# Mutations in a minibinder designed against dCTP deaminase

The target is dCTP deaminase from a Caldilineaceae bacterium.

Target sequence: MGILCDSQIIDLARHHGLVEPFDETLVNPASIDLRVGTYFRMEMENARRSTDELWTSPYELDTGGGYLLQCGESILLDTLEYVRVPTNVATQLLLKSSAGRNGGDVYNAGYADPGFHGTLTFRYRNEMRRPLLITPGMRLVQLVLWEMSKIPAKPYTMTGRYNGQRGPTPAL

Starting binder: GDDDLTDEEREANLKQVRDHFIKMMARAQAGELDYIALALLRRNLVYTLGTWGHKSPELRALILDSLPKADRLVAEARRRRRRQ

The two are predicted to dock like this:
Amino acid sequence: MGILCDSQIIDLARHHGLVEPFDETLVNPASIDLRVGTYFRMEMENARRSTDELWTSPYELDTGGGYLLQCGESILLDTLEYVRVPTNVATQLLLKSSAGRNGGDVYNAGYADPGFHGTLTFRYRNEMRRPLLITPGMRLVQLVLWEMSKIPAKPYTMTGRYNGQRGPTPAL
Amino acid sequence: GDDDLTDEEREANLKQVRDHFIKMMARAQAGELDYIALALLRRNLVYTLGTWGHKSPELRALILDSLPKADRLVAEARRRRRRQ
């Protein structure tokens, strides 16, 4: 029992729809890379009240030729891949080491419960002193899968607020 | 940190930023960007000039040429948005 390896990830992708679209070249020995989707949201510059929206409406990365993320700026992203987590597996979204060495940091829920399905939303912040160009398809994050010791009595499909989500989704 | 880039890495990053602004200005002048996208483009021209303009005469020249055009496009788009 532990972290699922490459052959287990490939099997889940092919037979359970773990990720859609699936590209086998994204599989690592103990994780699968996920790619930046096509939309992002920016922080609202003038949010002053607790009831104010903190994130803009979504913009397309594709129509803007990407987005040039400035030092200290955060954007809300999601994955290109729609993820379907089996009921006997929990998952964790992690920043790839190359993205971390470039000064990016990911702040997100970080955890997708057994039975979750949707794209995964994460916040990305530029910690570098130079601008970073964010484009669709960038491999910023990876998914690690953990085998559960037992199937949970209350899987995400029964109580989850975010099931079926697509696009970067603010807190509800 | 950030100053550890080789000359080749620094030049590649500068080229990527220049190419991005060239592409976005062409799209802006073609009418393909709405008010918000134009405002973001203008904002990024200003911020990049302030943080990176001293590192490349070519990038600086590109931004200084682009800013008056972006300003005009933003103003025009804002007027259209208010009428609608």

All structures here are predicted, and every binding outcome is computed from them rather than measured.

## Helix 2 and the target's Leu68–Gln70 segment

Round 1 makes the binder mutation Asn44→Tyr. This helix 2 asparagine hydrogen-bonds to the target's Leu68 backbone and to Gln70, against which it also rests. The variant is a poorer predicted binder than the starting design. It cannot be placed reliably on the target, perhaps because a bulky ring cannot reproduce the short amide's hydrogen bonds.

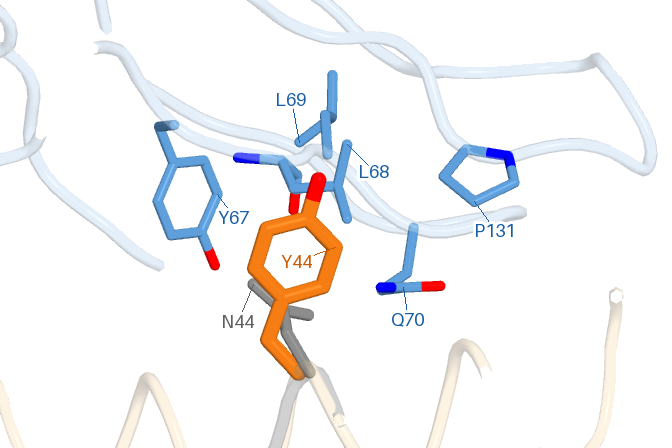
Asn44→Tyr overlaid on the earlier pose near Leu68 and Gln70, with the old side chain gray, the new one orange and target residues blue. Each close-up shows one of several predicted models, with close polar atoms joined by dashes; the text goes by what most predictions agree on, which may be fewer bonds.

Round 2 pairs Ile36→Lys with Thr48→Phe. Ile36 lies against the target's Tyr59, and Thr48 hydrogen-bonds to Gln70. Predicted affinity falls, and the binding mode becomes uncertain. A charge at a hydrophobic contact or the loss of a hydroxyl could each be responsible.

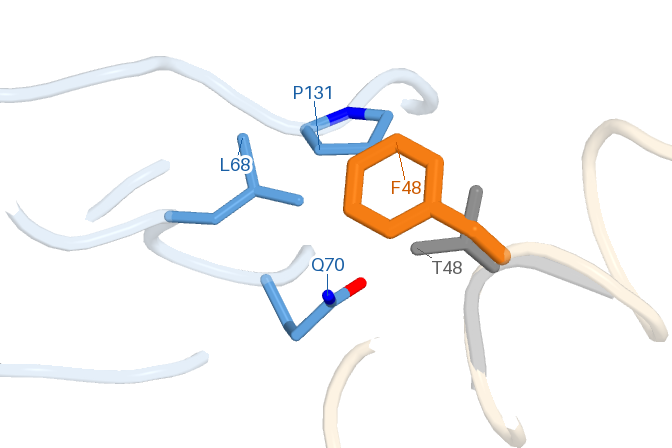
Thr48→Phe overlaid on the earlier pose, with target Leu68, Gln70 and Pro131.

Round 3 combines Asn44→Leu with Trp52→Arg. Besides the asparagine, this replaces a tryptophan that hydrogen-bonds to the target's Arg129 backbone and contacts Arg130 and Pro131. The pair is expected to hurt, and no dependable pose emerges. Leucine cannot hydrogen-bond through its side chain, and arginine brings positive charge toward two target arginines, so either may contribute.

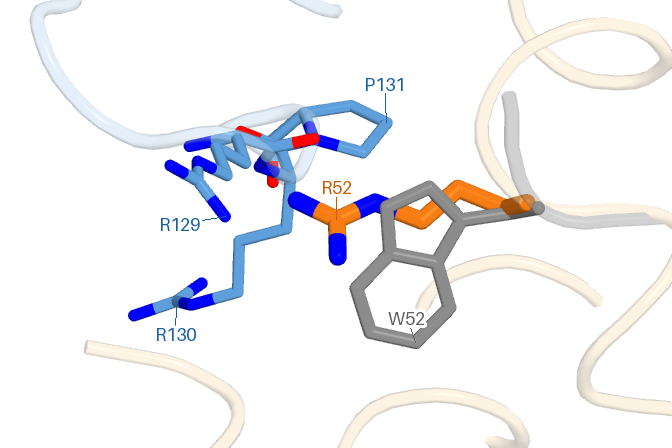
Trp52→Arg overlaid on the earlier pose, with target Arg129, Arg130 and Pro131.

## The acidic patch and the Arg129–Pro131 loop

Round 4 tests Arg43→Val, at a helix 2 residue that forms salt bridges with the target's Glu45 and Glu73. The variant ranks lower, and the starting design remains the current lead. The modelled complex is unreliable, but a short, neutral valine presumably cannot engage those carboxylates.

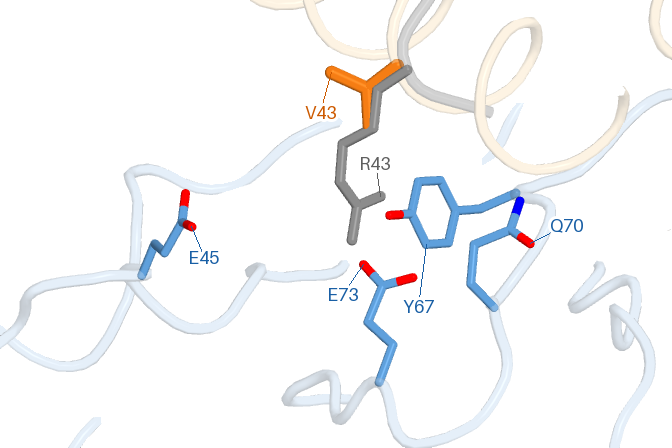
Arg43→Val, with target Glu45, Tyr67, Gln70 and Glu73.

Round 5 introduces Trp52→Gln alone, replacing the indole beside the target's Arg129–Pro131 loop. Predicted affinity rises sharply, and this design becomes the current lead. Gln52 keeps the hydrogen bond to the Arg129 backbone and the contact with Pro131, but no longer touches Arg130. A smaller, neutral, polar side chain may suit this charged loop better, although the contacts alone do not explain so large a gain.

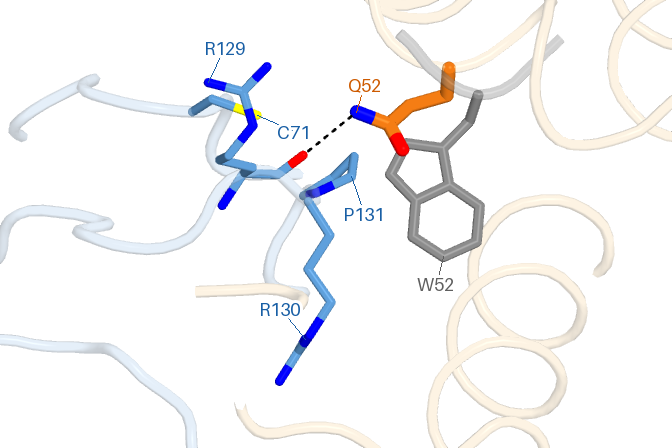
Trp52→Gln, with target Cys71, Arg129, Arg130 and Pro131.

## Both helices around Tyr67 and Leu68

Round 6 applies His20→Lys, Leu40→Phe and Asn44→Lys. In the current lead, His20 of helix 1 hydrogen-bonds to the target's Gly65 backbone and touches Leu68 and Leu133. Leu40 meets Met42 and Tyr59, while Asn44 still bonds to Leu68 and Gln70. The result is a much poorer predicted binder with no trustworthy pose. Added charge near the target's leucines, crowding at position 40 and loss of the amide are all plausible causes.

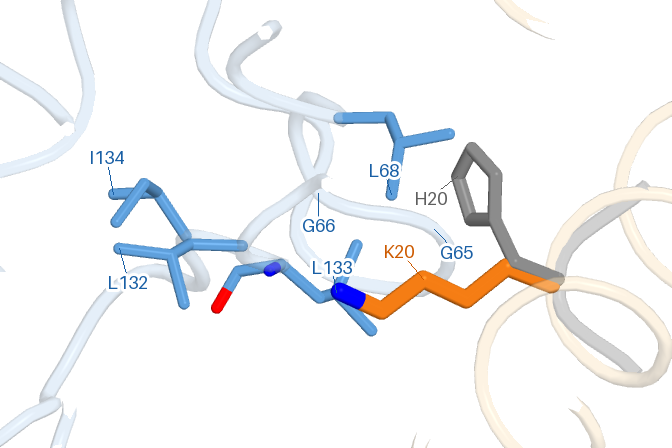
His20→Lys overlaid on the earlier pose, with target Gly65, Gly66, Leu68 and Leu132–Ile134.

In round 7, Arg43→Gly removes a side chain that now hydrogen-bonds to the target's Tyr67 and pairs with Glu73. The mutation is predicted to be very harmful. Gly43 makes no lasting contact with the target. As with valine, the lost charge pairing is a likely cause, and glycine may also weaken the helix.

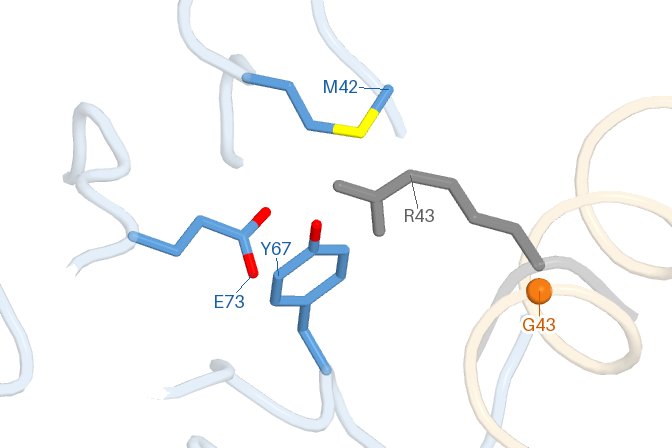
Arg43→Gly, with target Met42, Tyr67 and Glu73.

Round 8 joins Phe21→Glu to Asn44→Leu. Both original residues engage the target's Leu68, the phenylalanine through nonpolar contact and the asparagine through the backbone. Predicted affinity drops steeply, and the binder's placement is unresolved. A carboxylate beside leucine is probably unfavorable, but its effect cannot be separated from the loss of Asn44.

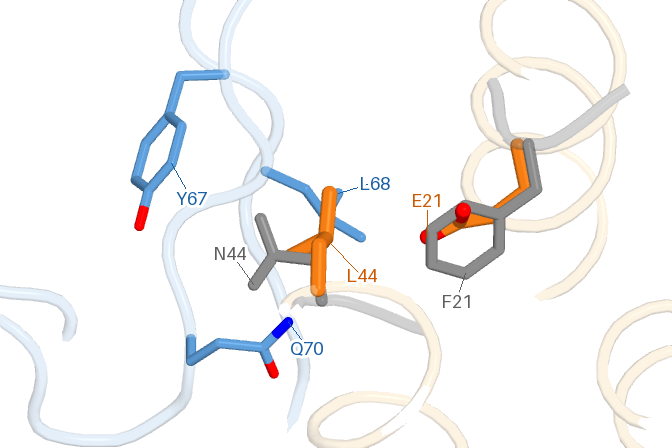
Asn44→Leu and Phe21→Glu overlaid on the earlier pose, with target Tyr67, Leu68 and Gln70.

## Along helix 2

Round 9 makes Thr48→Ser, trimming a methyl group from the residue that hydrogen-bonds to the target's Gln70. The change is predicted to be harmless but brings no gain, and the current lead stays. Ser48 preserves the bond, suggesting that the hydroxyl matters more than the methyl. Elsewhere, Ala37 takes over from Ile36 and Leu40 against the target's Tyr59, and Gln52 loses its bond to Arg129.

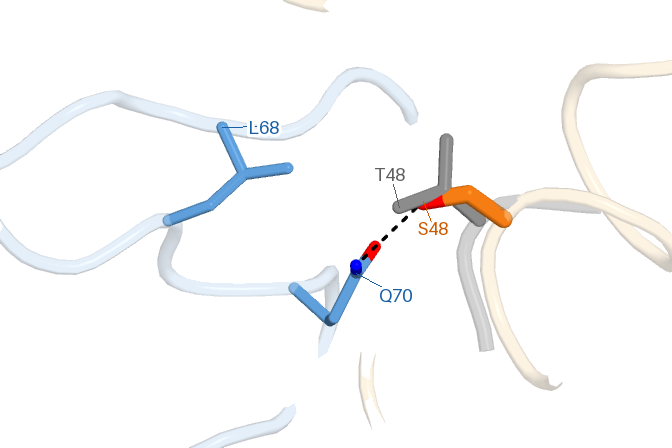
Thr48→Ser, with target Leu68 and Gln70.

Round 10 couples Ile36→Val, at the contact with the target's Tyr59, to Arg43→His, at the contacts with Tyr67 and Glu73. This design ranks far lower and lacks a credible pose. Histidine is shorter than arginine and mostly uncharged, so the result fits the other replacements of Arg43, though Val36 may contribute.

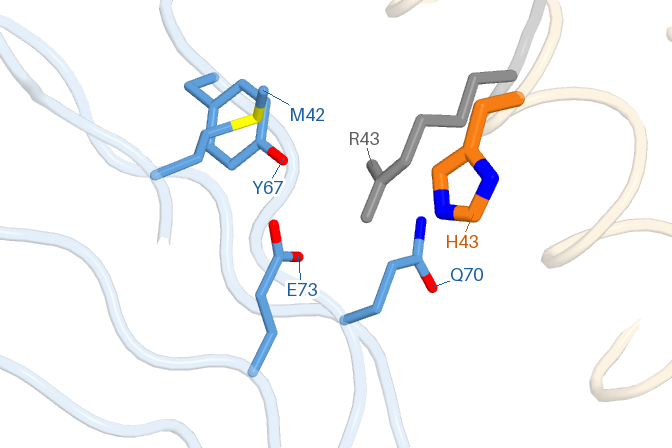
Arg43→His, with target Met42, Tyr67, Gln70 and Glu73.

Round 11 tries Lys55→Ile, where the lysine only grazes the target's Arg129. Predicted affinity is essentially unchanged, and the mutation is not kept. Ile55 has no persistent target contact, so the position seems peripheral. The binder's His54 now reaches Arg129 and Leu40 leaves Tyr59, while Asn44 trades its Leu68 backbone bond and close fit against Gln70 for a simple contact with Leu68.

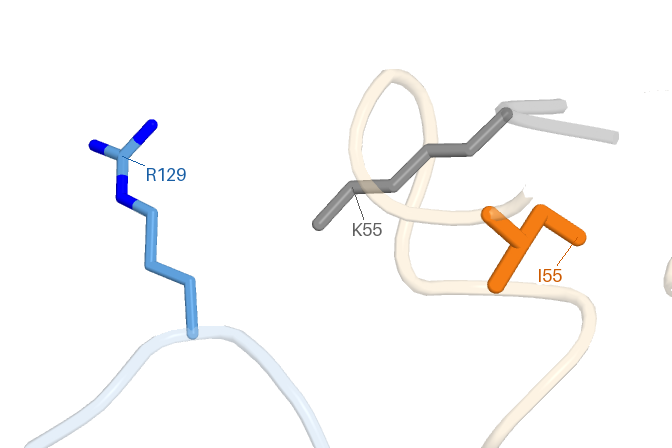
Lys55→Ile, with target Arg129.

## Helix 1 and the flanking contacts

Round 12 brings together Asn13→His and His20→Tyr. Asn13 touches the target's Arg130 and hydrogen-bonds to the Pro131 backbone; His20 bonds to the Gly65 backbone and meets Leu68 and Leu133. The variant is a better predicted binder and becomes the current lead. His13 retains the asparagine's interactions and also rests on Pro131. Tyr20 gives up the Gly65 bond but spreads over Gly66, Tyr67, Leu68 and Leu133, while Asn44 sits less closely against Gln70. Broader coverage by the larger side chains may explain the gain, though neither mutation is tested alone.

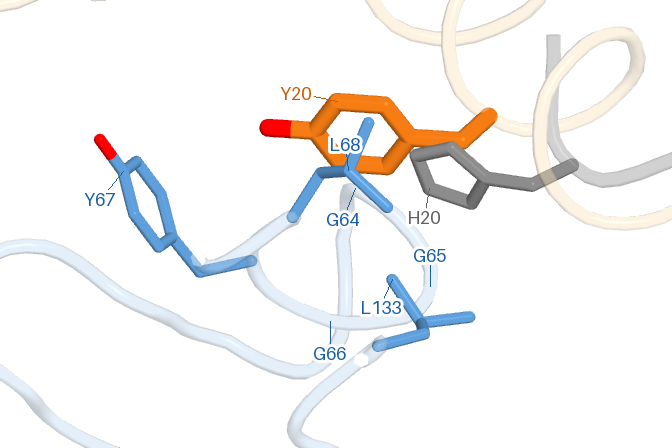
His20→Tyr, with target Gly64–Leu68 and Leu133.

Round 13 makes Tyr20→Arg and Gln52→Phe, replacing that broad aromatic contact and a glutamine that now touches only the target's Pro131. Together they are expected to hurt badly. The binder adopts a different pose, in which Arg20 forms a salt bridge with Glu60, hydrogen-bonds to the Asp62 backbone and touches Gly64, while Phe52 has no stable partner. The new polar contacts apparently do not make up for those lost.

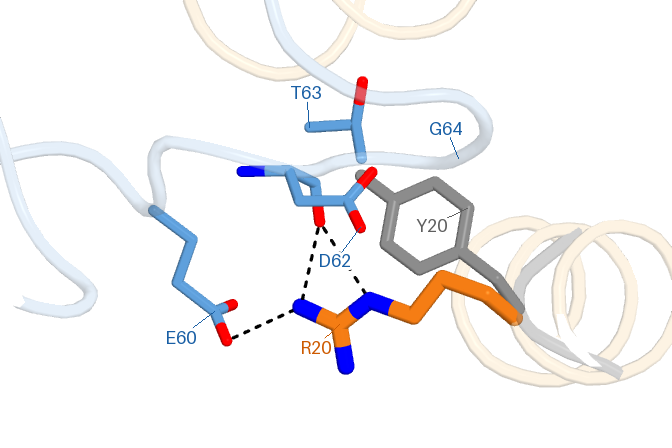
Tyr20→Arg, with the old binder overlaid on the new pose beside target Glu60 and Asp62–Gly64.

Round 14 comprises Asp4→Gly, Val17→Ile and Ala37→Met. Asp4 lies in a loop without steady target contact, Val17 of helix 1 touches the target's Leu68, and Ala37 of helix 2 touches Tyr59. Predicted affinity rises, and all three mutations pass into the current lead. Gly4 remains uninvolved, Ile17 stays against Leu68, and Met37 reaches Phe40 as well as Tyr59. The larger hydrophobic side chains may fill the interface more fully, but their individual shares are unknown.

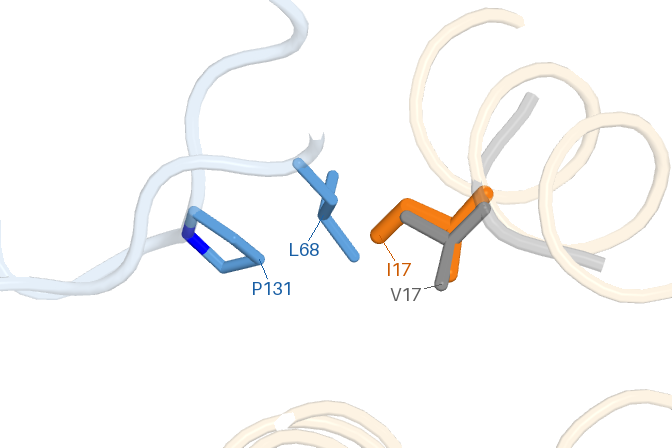
Val17→Ile, with target Leu68 and Pro131.

Round 15 restores two starting residues with Met37→Ala and Gln52→Trp. Met37 contacts the target's Phe40 and Tyr59, and Gln52 contacts Pro131. The variant ranks lower and is set aside. Ala37 keeps only Tyr59. Trp52 touches Arg130 and Pro131, whereas His13 loses its packing against both, and Asn44 gains a hydrogen bond to Tyr67. Tryptophan may compete with His13 for the loop, which agrees with the preference for glutamine in round 5, but the lost Phe40 contact could also matter.

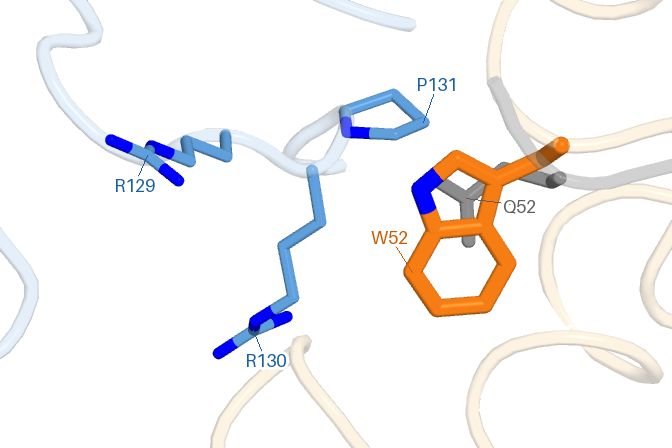
Gln52→Trp, with target Arg129, Arg130 and Pro131.

## The final interface

The best design is that of round 14, carrying Asp4→Gly, Asn13→His, Val17→Ile, His20→Tyr, Ala37→Met and Trp52→Gln. It is a far better predicted binder than the starting design, and its interface is modelled with confidence.

Final binder: GDDGLTDEEREAHLKQIRDYFIKMMARAQAGELDYIMLALLRRNLVYTLGTQGHKSPELRALILDSLPKADRLVAEARRRRRRQ

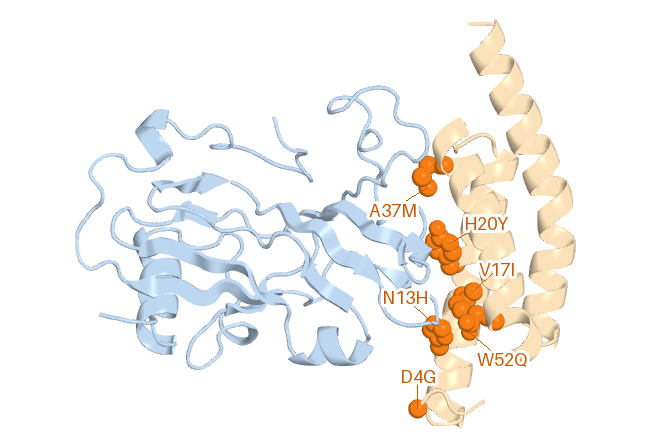
The final complex, with the target pale blue, the binder pale orange and side chains that differ from the start as orange spheres.

The predictions favor a polar core on helix 2, with Arg43 paired to the target's Glu45 and Glu73, and Asn44 hydrogen-bonded to the Leu68 backbone and Gln70. Every variant replacing either ranks lower. Position 48 appears to need a small hydroxyl-bearing residue for Gln70, with threonine and serine about equal.

Around this core, the favored side chains are hydrophobic or aromatic. Ile17, Tyr20 and Phe21 cover the target's Leu68, while Ile36, Met37 and Leu40 meet the surface formed by Phe40, Met42, Tyr59 and Tyr67. At the target's Arg129–Pro131 loop, the preferred design uses His13 and Gln52, and glutamine in place of tryptophan is the only gain traced to a single mutation.

The predictions argue against losing Arg43 or Asn44 and against tryptophan at position 52. Charges at positions 20, 21 and 36, and arginine or phenylalanine at 52, also look best avoided, although that evidence comes only from combined mutations.